# Substitutions in a nanobody designed against a thioredoxin-like fold protein

The starting design is a 120-residue nanobody (VHH) that sits side-on against a thioredoxin-like fold domain-containing protein from Pseudomonadota, touching it with both CDR loops and framework. All structures and outcomes here come from computation rather than measurement. Numbering is sequential along each chain and follows no antibody scheme.

Target sequence: MRYRARYAALLCLALSGAEPALSGQLHLATDLNQTGALSETRGIPIVLFFSTADCEYCEAVRTEFLNHITTDTDKTERALLREIRLDSVDQLVGFDRQQTTHAGFADRRGIELVPTIQFTDGRGTELEDQIVGLGTLGFYGAYLDRGIDRALDKLRNQIKD

Starting design: QVQLVESGGGVVQPGRSLRLSCAASGFTYPIPWMGWYRQAPGKQRELVASIYVSSGSTNYADSVKGRFTISRDNSKNTMYLQMNSLKPEDTAVYYCATLENPPGLVLIYWGQGTQVTVSS

The two are predicted to dock like this:
């Protein structure tokens, strides 16, 4: 009976099941101080995606545009992507290690409408103008790419020092 | 046109209770969620209690669990916050908030706030 061998194979899969950057999945934010440190180490911006549970345009942005940013597993990863939910009391460590909630963090960022995207450095400072609402869907991807490209350029110029 | 009117704030001694009300009116689209925020002097505004309209599901910040209870009158878009066993740390301006769900996006609306002061 090879049942124990199947169990060992499942254990190997679990050990190799580290969170794949390849999945293209948004991650609900849990620790923006840690994300900020990673942003500084990799020299890439953070994309903060603000949403709520029942938001059709938020789902469209997530599935049509944001998955493409996080699926570049080559050495050209362009942004760290984190979701913040305005209607959630779930705990969140902020950029400065302050304990807060998703709702509290979104309120501090001045979010009044979702979907909203902010482009930040590792300390949470906005690098480019935010994207508010959906606008014309055909241009959303271009606005997103431009925002990331400009944020990348600013970070990479800062890192030269 | 959209209006959120809070009431029920005041000055009370520690260990006492207060009940806040929020009457919501003037909305064109569904309101799927209502919440109570508070802002203490020198602190960030925080969500302390919320309720989903359809399911009646409630959520509470850890600091108020077991002491505060959110409820809603389905017939009038009125939300309540029962605040029991009040502590000086509960001193804050309390704001009612709602989400309105027009096609495709979600908007948040705020009341003007009502002061709650817990002091001996």
């Amino acid at each position: 009976m090879r049942y124990r061998a199947r169990y060992a194979a499942l254990l190997c899969l679990a050990l190799s099941g580290a969170e794949p950057a390849l999945s293209g999945q948004l991650h609900l934010a849990t620790d923006l101080n840690q994300t900020g440190a990673l942003s500084e180490t990799r020299g890439i911006p953070i994309v903060l995606f603000f949403s709520t549970a029942d938001c059709e345009y938020c789902e469209a942005v997530r599935t049509e545009f944001l998955n493409h940013i996080t699926t570049d597993t080559d050495k050209t990863e362009r942004a760290l992507l984190r979701e913040i939910r305005l209607d959630s009391v779930d705990q969140l460590v902020g950029f400065d290690r302050q304990q807060t909630t998703h709702a509290g963090f979104a309120d501090r960022r001045g979010i009044e409408l979702v979907p909203t995207i902010q482009f930040t450095d590792g300390r949470g400072t906005e690098l480019e103008d935010q994207i508010v609402g959906l606008g014309t869907l055909g241009f959303y991807g271009a606005y997103l790419d431009r925002g990331i490209d400009r944020a990348l350029d600013k970070l990479r110029n800062q890192i030269k020092d | 046109q959209v209006q959120l009117v809070e009431s029920g704030g005041g000055v009370v001694q520690p260990g006492r209770s207060l009940r806040l009300s929020c009457a919501a009116s003037g909305f064109t689209y569904p309101i799927p969620w209502m919440g109570w925020y508070r802002q203490a002097p020198g602190k960030q505004r925080e969500l302390v209690a919320s309720i989903y309209v359809s399911s009646g599901s409630t959520n509470y910040a850890d600091s108020v669990k077991g002491r505060f209870t959110i409820s809603r009158d389905n017939s009038k878009n009125t939300m309540y916050l029962q605040m029991n066993s009040l502590k000086p740390e509960d001193t804050a301006v309390y704001y009612c908030a709602t989400l309105e769900n027009p096609p495709g996006l979600v908007l948040i609306y705020w009341g003007q706030g009502t002061q709650v002061t817990v002091s001996s």

CDR3 runs alongside a target loop. Binder Val106 and Ile108 form backbone hydrogen bonds with target Val114 and Glu112, respectively, while binder Leu105 and Leu107 rest against target Leu113. Binder Asn101 hydrogen-bonds to the backbone of target Asp54, and binder Gly104 to that of target Tyr57. Trp33 in CDR1 and Tyr52 in CDR2 both meet target Asp87.

In the framework, Arg45 forms a salt bridge with target Asp107, a helix residue that binder Trp110 also touches. Binder Gln44 lies against target Arg108, binder Leu47 covers target Val89 and Ala103, and binder Asp62 hydrogen-bonds to target Gln91. Each trial makes one substitution in the best binder so far, called the incumbent, and is judged against it.

Trial 1. L99Y replaces a CDR3 leucine that only grazes target Thr52 and Asp87. The prediction is that L99Y weakens binding, so the starting design remains the incumbent. The variant cannot be placed reliably on the target. One possibility is that the aromatic ring needs more room than this site offers.

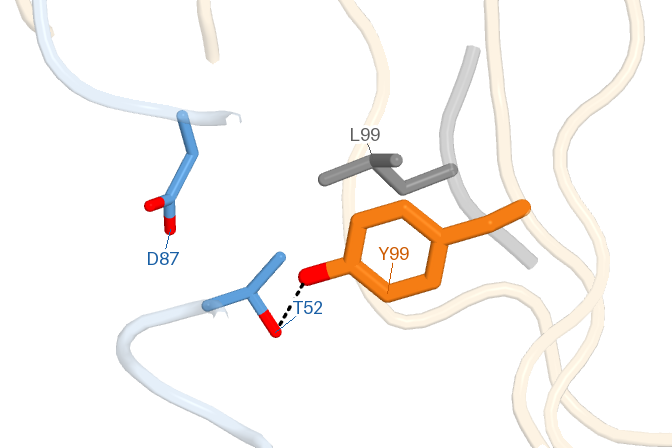
L99Y beside target Thr52 and Asp87, with the old side chain in gray, the new one in orange and target residues in blue. Only one of the repeated predictions is pictured each time, with dashes for its possible hydrogen bonds; the description keeps to bonds found in a majority of the models.

Trial 2. I108N puts a polar amide in CDR3, where isoleucine lies against target Glu112 and pairs with its backbone. With I108N, predicted affinity decreases, and the substitution is dropped. No dependable binding mode emerges. Asparagine has the same backbone groups to offer, so the loss of nonpolar bulk is a plausible cause.

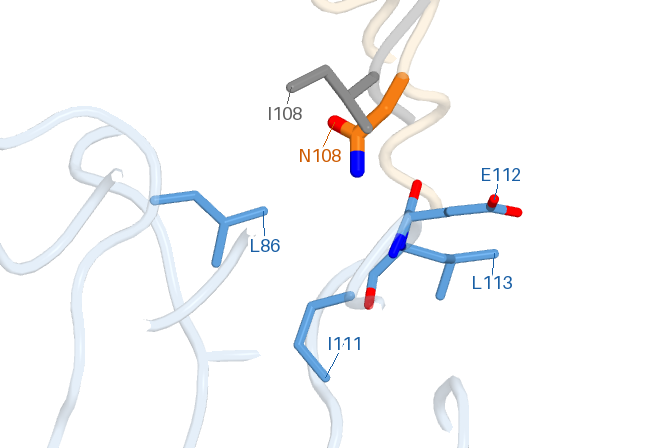
I108N, overlaid on the earlier design's pose, with target Leu86, Ile111, Glu112 and Leu113.

Trial 3. Y52D changes the CDR2 tyrosine that leans on target Asp87 and hydrogen-bonds to it. The model suggests that Y52D leaves affinity lower than before, and Tyr52 stays. The new contacts are uncertain, but aspartate removes the ring and its hydroxyl and would probably face a like charge in target Asp87.

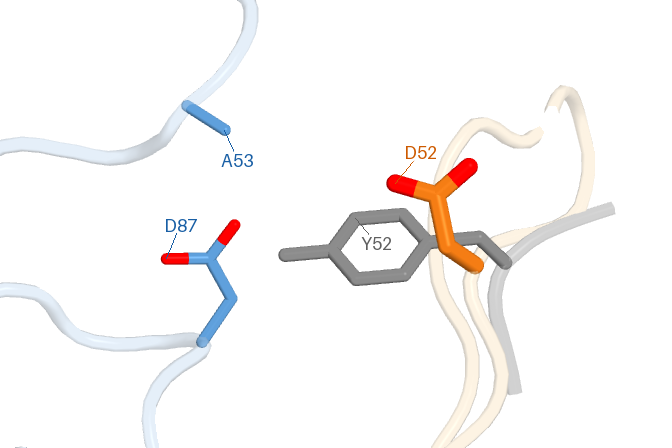
Y52D, overlaid on the earlier design's pose, with target Ala53 and Asp87.

Trial 4. Y52V exchanges the same tyrosine, the partner of target Asp87, for a small nonpolar residue. The predicted binding outlook is negative, and the incumbent stands. This variant also lacks a trustworthy placement. Since valine is uncharged, repulsion cannot explain both results at this position, which suggests that tyrosine's own reach and hydrogen bonding matter.

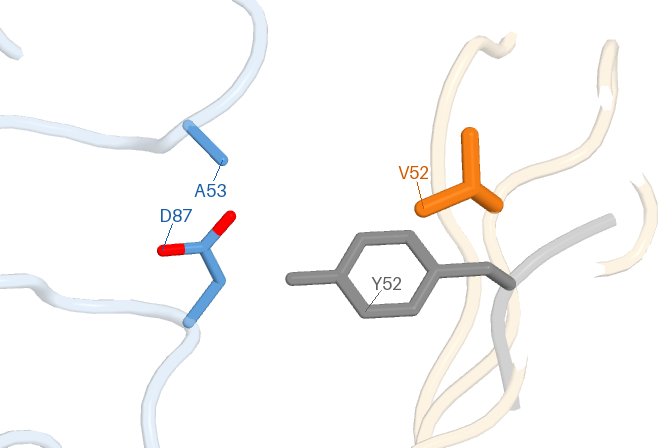
Y52V with target Ala53 and Asp87.

Trial 5. N101D converts the CDR3 asparagine that hydrogen-bonds to the backbone of target Asp54 into an acid of similar shape. Given N101D, modelled binding drops, and Asn101 is retained. The complex is too uncertain for contacts to be read. Aspartate's side chain cannot donate a hydrogen bond, and its charge may be unwelcome beside target Asp54.

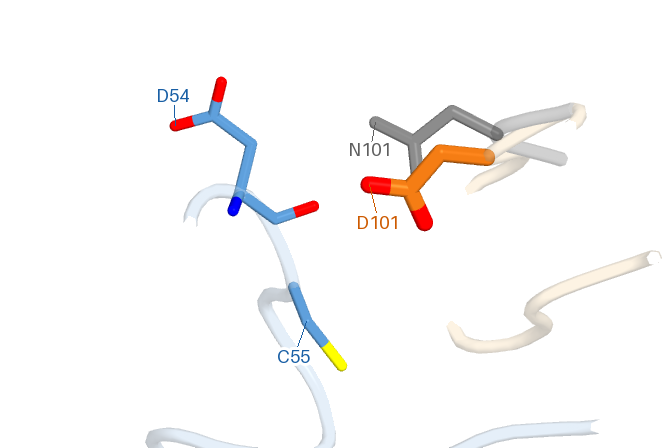
N101D, overlaid on the earlier design's pose, with target Asp54 and Cys55.

Trial 6. I108V trims one carbon from the binder isoleucine that contacts target Glu112. The expectation is that I108V weakens binding, so it is not kept. The model does not settle on a reliable arrangement. Together with I108N, this suggests that the position needs a nonpolar side chain of sufficient size.

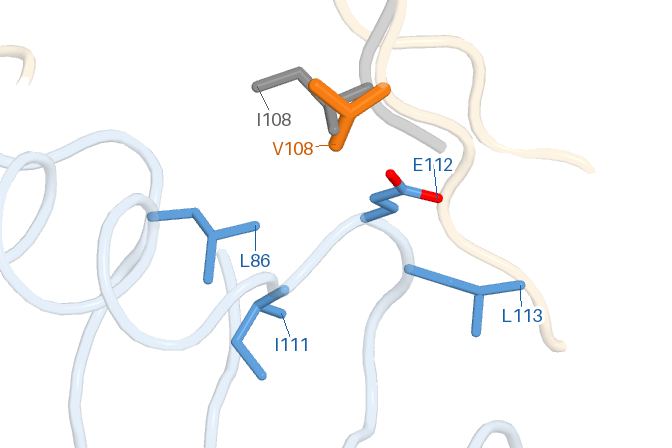
I108V, overlaid on the earlier design's pose, with target Leu86, Ile111, Glu112 and Leu113.

Trial 7. V106K introduces a long, charged side chain where the CDR3 valine nestles against target Cys55 and Val114 and pairs with the latter's backbone. With V106K, affinity is predicted to decrease, and Val106 stays. No new contacts can be assigned with confidence. Placing a charge against this nonpolar patch probably costs hydration that nothing repays.

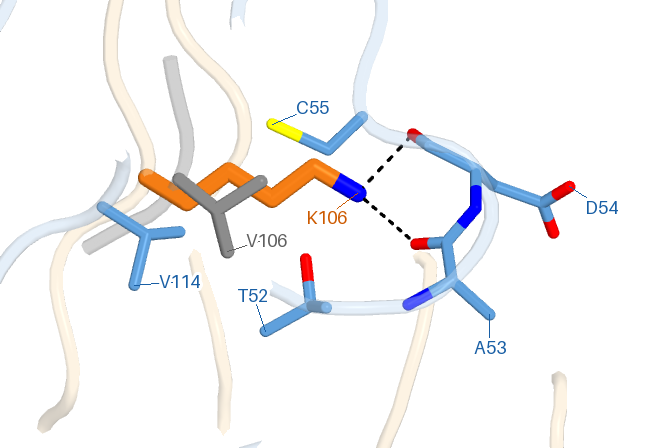
V106K with target Thr52, Ala53, Asp54, Cys55 and Val114.

Trial 8. L107R introduces a long, charged side chain where the CDR3 leucine rests on target Leu113. The model suggests that L107R leaves affinity far higher than before, and the variant becomes the incumbent. Binder Arg107 still lies against target Leu113, while the backbone bond between binder Gly104 and target Tyr57 is lost. These contacts do not explain so large a gain. Arginine's charge may complement nearby target Glu112, although no salt bridge appears.

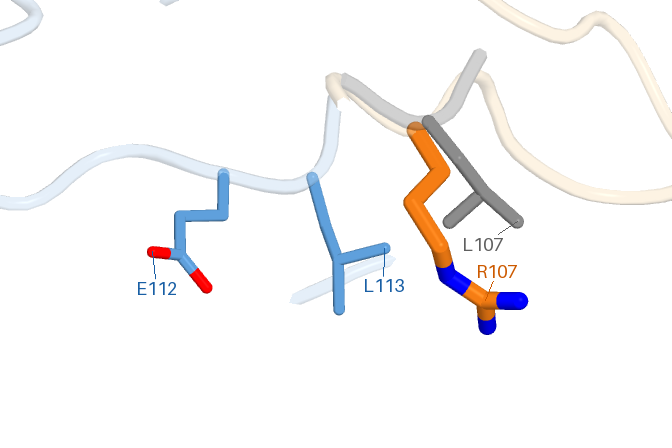
L107R with target Glu112 and Leu113.

Trial 9. I108L moves the branch point of the binder residue that touches target Glu112 and pairs with its backbone. The computed binding outlook is positive, and I108L is carried forward with L107R. Leucine keeps both interactions. Elsewhere, binder Gly104 gains a backbone hydrogen bond with target Leu134, and binder Trp110 gains a hydrogen bond to target Glu112. Unlike asparagine and valine, leucine preserves the nonpolar volume, and its shape may let the loop seat better.

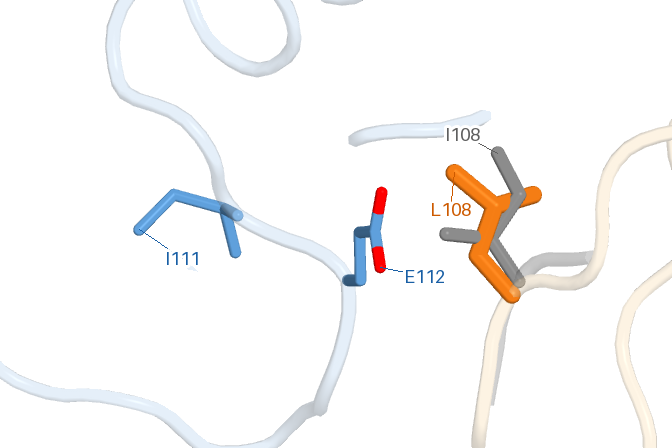
I108L with target Ile111 and Glu112.

Trial 10. S54K places a positive charge in CDR2, where serine just brushes target Asp54. Given S54K, predicted binding stays about level, and the incumbent keeps its serine. The lysine makes no lasting contact with the target and probably points into solvent. An acid in the neighborhood evidently does not guarantee a benefit from added positive charge.

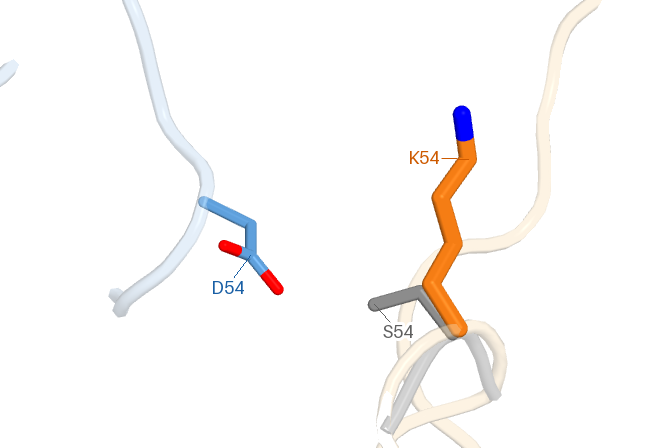
S54K with target Asp54.

Trial 11. L105F sets an aromatic ring in place of the CDR3 leucine lying on target Leu113. The prediction is that L105F leaves binding essentially unchanged, and it is not adopted. Phenylalanine rests on the same target residue, so either hydrophobic side chain seems able to fill this role.

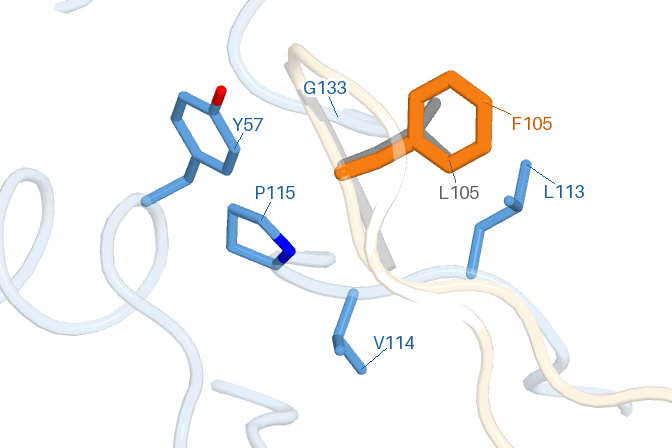
L105F with target Tyr57, Leu113, Val114, Pro115 and Gly133.

Trial 12. L99P alters binder Leu99, which in the incumbent now sits against target Thr52. With L99P, affinity is expected to decrease, and leucine stays. Proline has no consistent contact with the target, although binder Trp33 gains a hydrogen bond to target Thr52 and a contact with target Leu86. Those additions apparently do not offset the lost leucine packing or proline's constraint on the backbone.

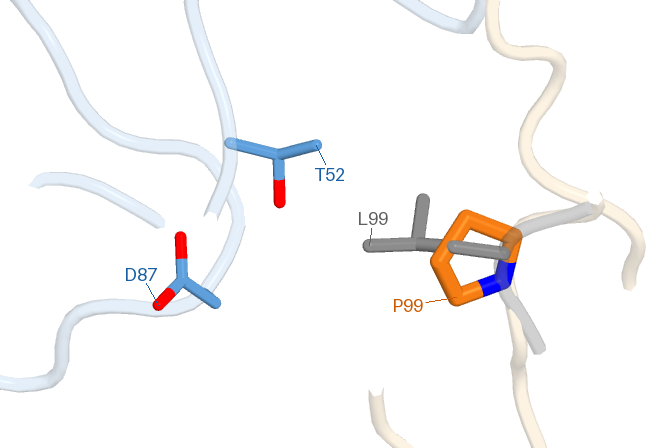
L99P with target Thr52 and Asp87.

Trial 13. Y52W enlarges the CDR2 aromatic residue, which now touches target Ala53 and Asp87 and hydrogen-bonds to the latter. The model suggests that Y52W leaves affinity lower than before, so Tyr52 remains. Tryptophan touches both residues and also reaches target Asp54, but the hydrogen bond disappears. Aspartate, valine and tryptophan all lack the phenolic hydroxyl, which points to that group as important.

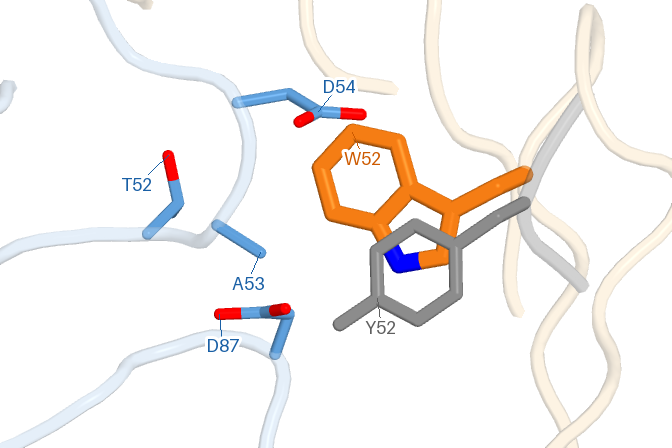
Y52W with target Thr52, Ala53, Asp54 and Asp87.

Trial 14. L99Q swaps the binder leucine on target Thr52 for a polar residue of comparable size. The predicted binding outlook is strongly negative, and the incumbent is unchanged. No credible placement is found for the variant. The amide may be shut away from water here without suitable hydrogen-bonding partners.

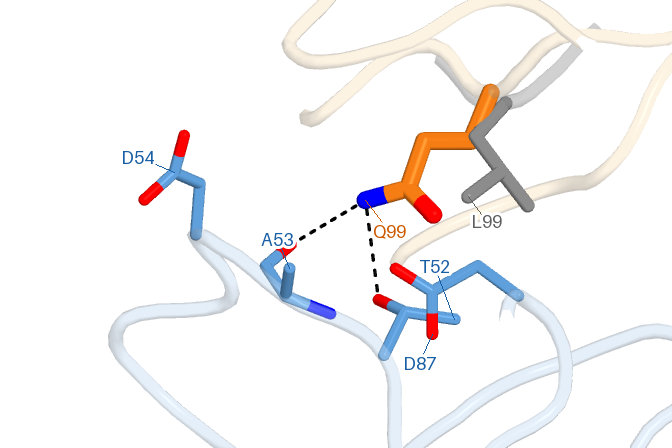
L99Q with target Thr52, Ala53, Asp54 and Asp87.

Trial 15. P102L replaces a CDR3 proline that has only glancing contact with target Tyr57. Given P102L, modelled binding rises, and the substitution joins the incumbent. Leucine likewise scarcely reaches that tyrosine. Binder Leu105 gains contact with target Gly133, while binder Asn101 loses its hydrogen bond to target Asp54. The benefit is probably indirect, with removal of the proline ring letting the loop adjust. The lost bond also suggests that N101D may have suffered more from its charge than from a missing donor.

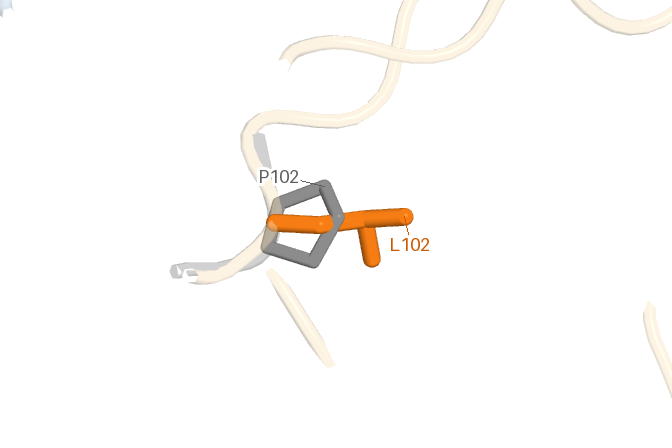
P102L, with no target residue close enough to be drawn.

Trial 16. G104F adds a large side chain to the CDR3 glycine whose backbone now hydrogen-bonds to target Tyr57 and Leu134. The expectation is that G104F leaves binding about the same, and glycine is retained. Phenylalanine keeps both bonds and lies against target Tyr57, Leu134 and Gly135, but binder Asp62 loses its hydrogen bond to target Gln91. The local gain and the distant loss may cancel.

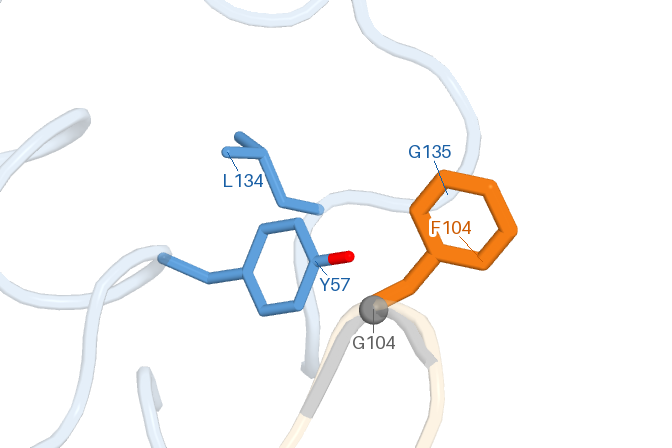
G104F with target Tyr57, Leu134 and Gly135.

Trial 17. L99I exchanges the binder leucine on target Thr52 for its isomer. With L99I, computed affinity decreases, and the substitution is dropped. Isoleucine still touches that threonine, but binder Asp62 loses its bond to target Gln91 and binder Leu105 loses contact with target Gly133. Branching nearer the backbone may shift how the nanobody sits. Alongside the tyrosine, proline and glutamine variants, this suggests that both leucine's shape and its nonpolar character count.

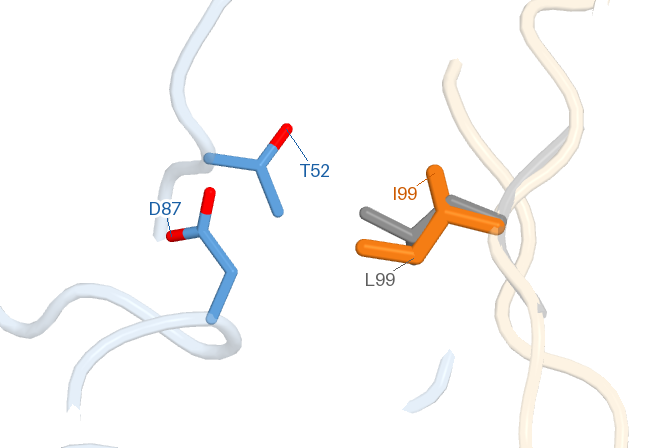
L99I with target Thr52 and Asp87.

The best design overall is the incumbent from trial 15, which carries P102L, L107R and I108L. It ranks far above the starting design in predicted binding, and its interface is modelled with confidence.

Final design: QVQLVESGGGVVQPGRSLRLSCAASGFTYPIPWMGWYRQAPGKQRELVASIYVSSGSTNYADSVKGRFTISRDNSKNTMYLQMNSLKPEDTAVYYCATLENLPGLVRLYWGQGTQVTVSS

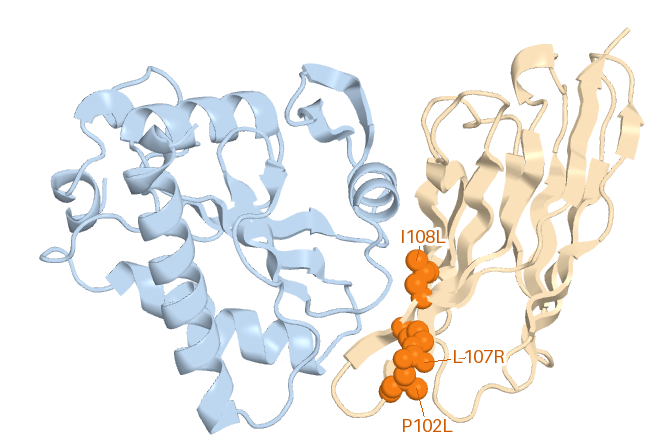
The whole final complex, with the target in pale blue, the binder in pale orange and the side chains that differ from the start as orange spheres.

For this target, the predictions favor a CDR3 whose backbone pairs with target Glu112, Val114 and Leu134, through binder positions 108, 106 and 104, respectively. Along that binder loop they prefer leucine at 108, valine over lysine at 106, and leucine over proline at 102. Arginine at 107, lying on target Leu113 near Glu112, gives the largest predicted gain. Binder positions 104 and 105 accept phenylalanine without clear benefit. Two other binder residues outrank every replacement tried: Leu99 against target Thr52, and Tyr52 with its hydrogen bond to target Asp87. Binder Trp33, Gln44, Arg45, Leu47, Asp62 and Trp110 contact the target in both the starting and final designs, though none is varied.

The predictions disfavor an acid at binder positions 52 or 101, close to the target's aspartates, and a smaller or polar residue at 108. They also argue against giving up the hydroxyl at binder position 52 for a larger ring, or changing the shape or polarity of Leu99. Among the binder sites tested, added positive charge is favored only at 107, where the side chain keeps the existing nonpolar contact with the target.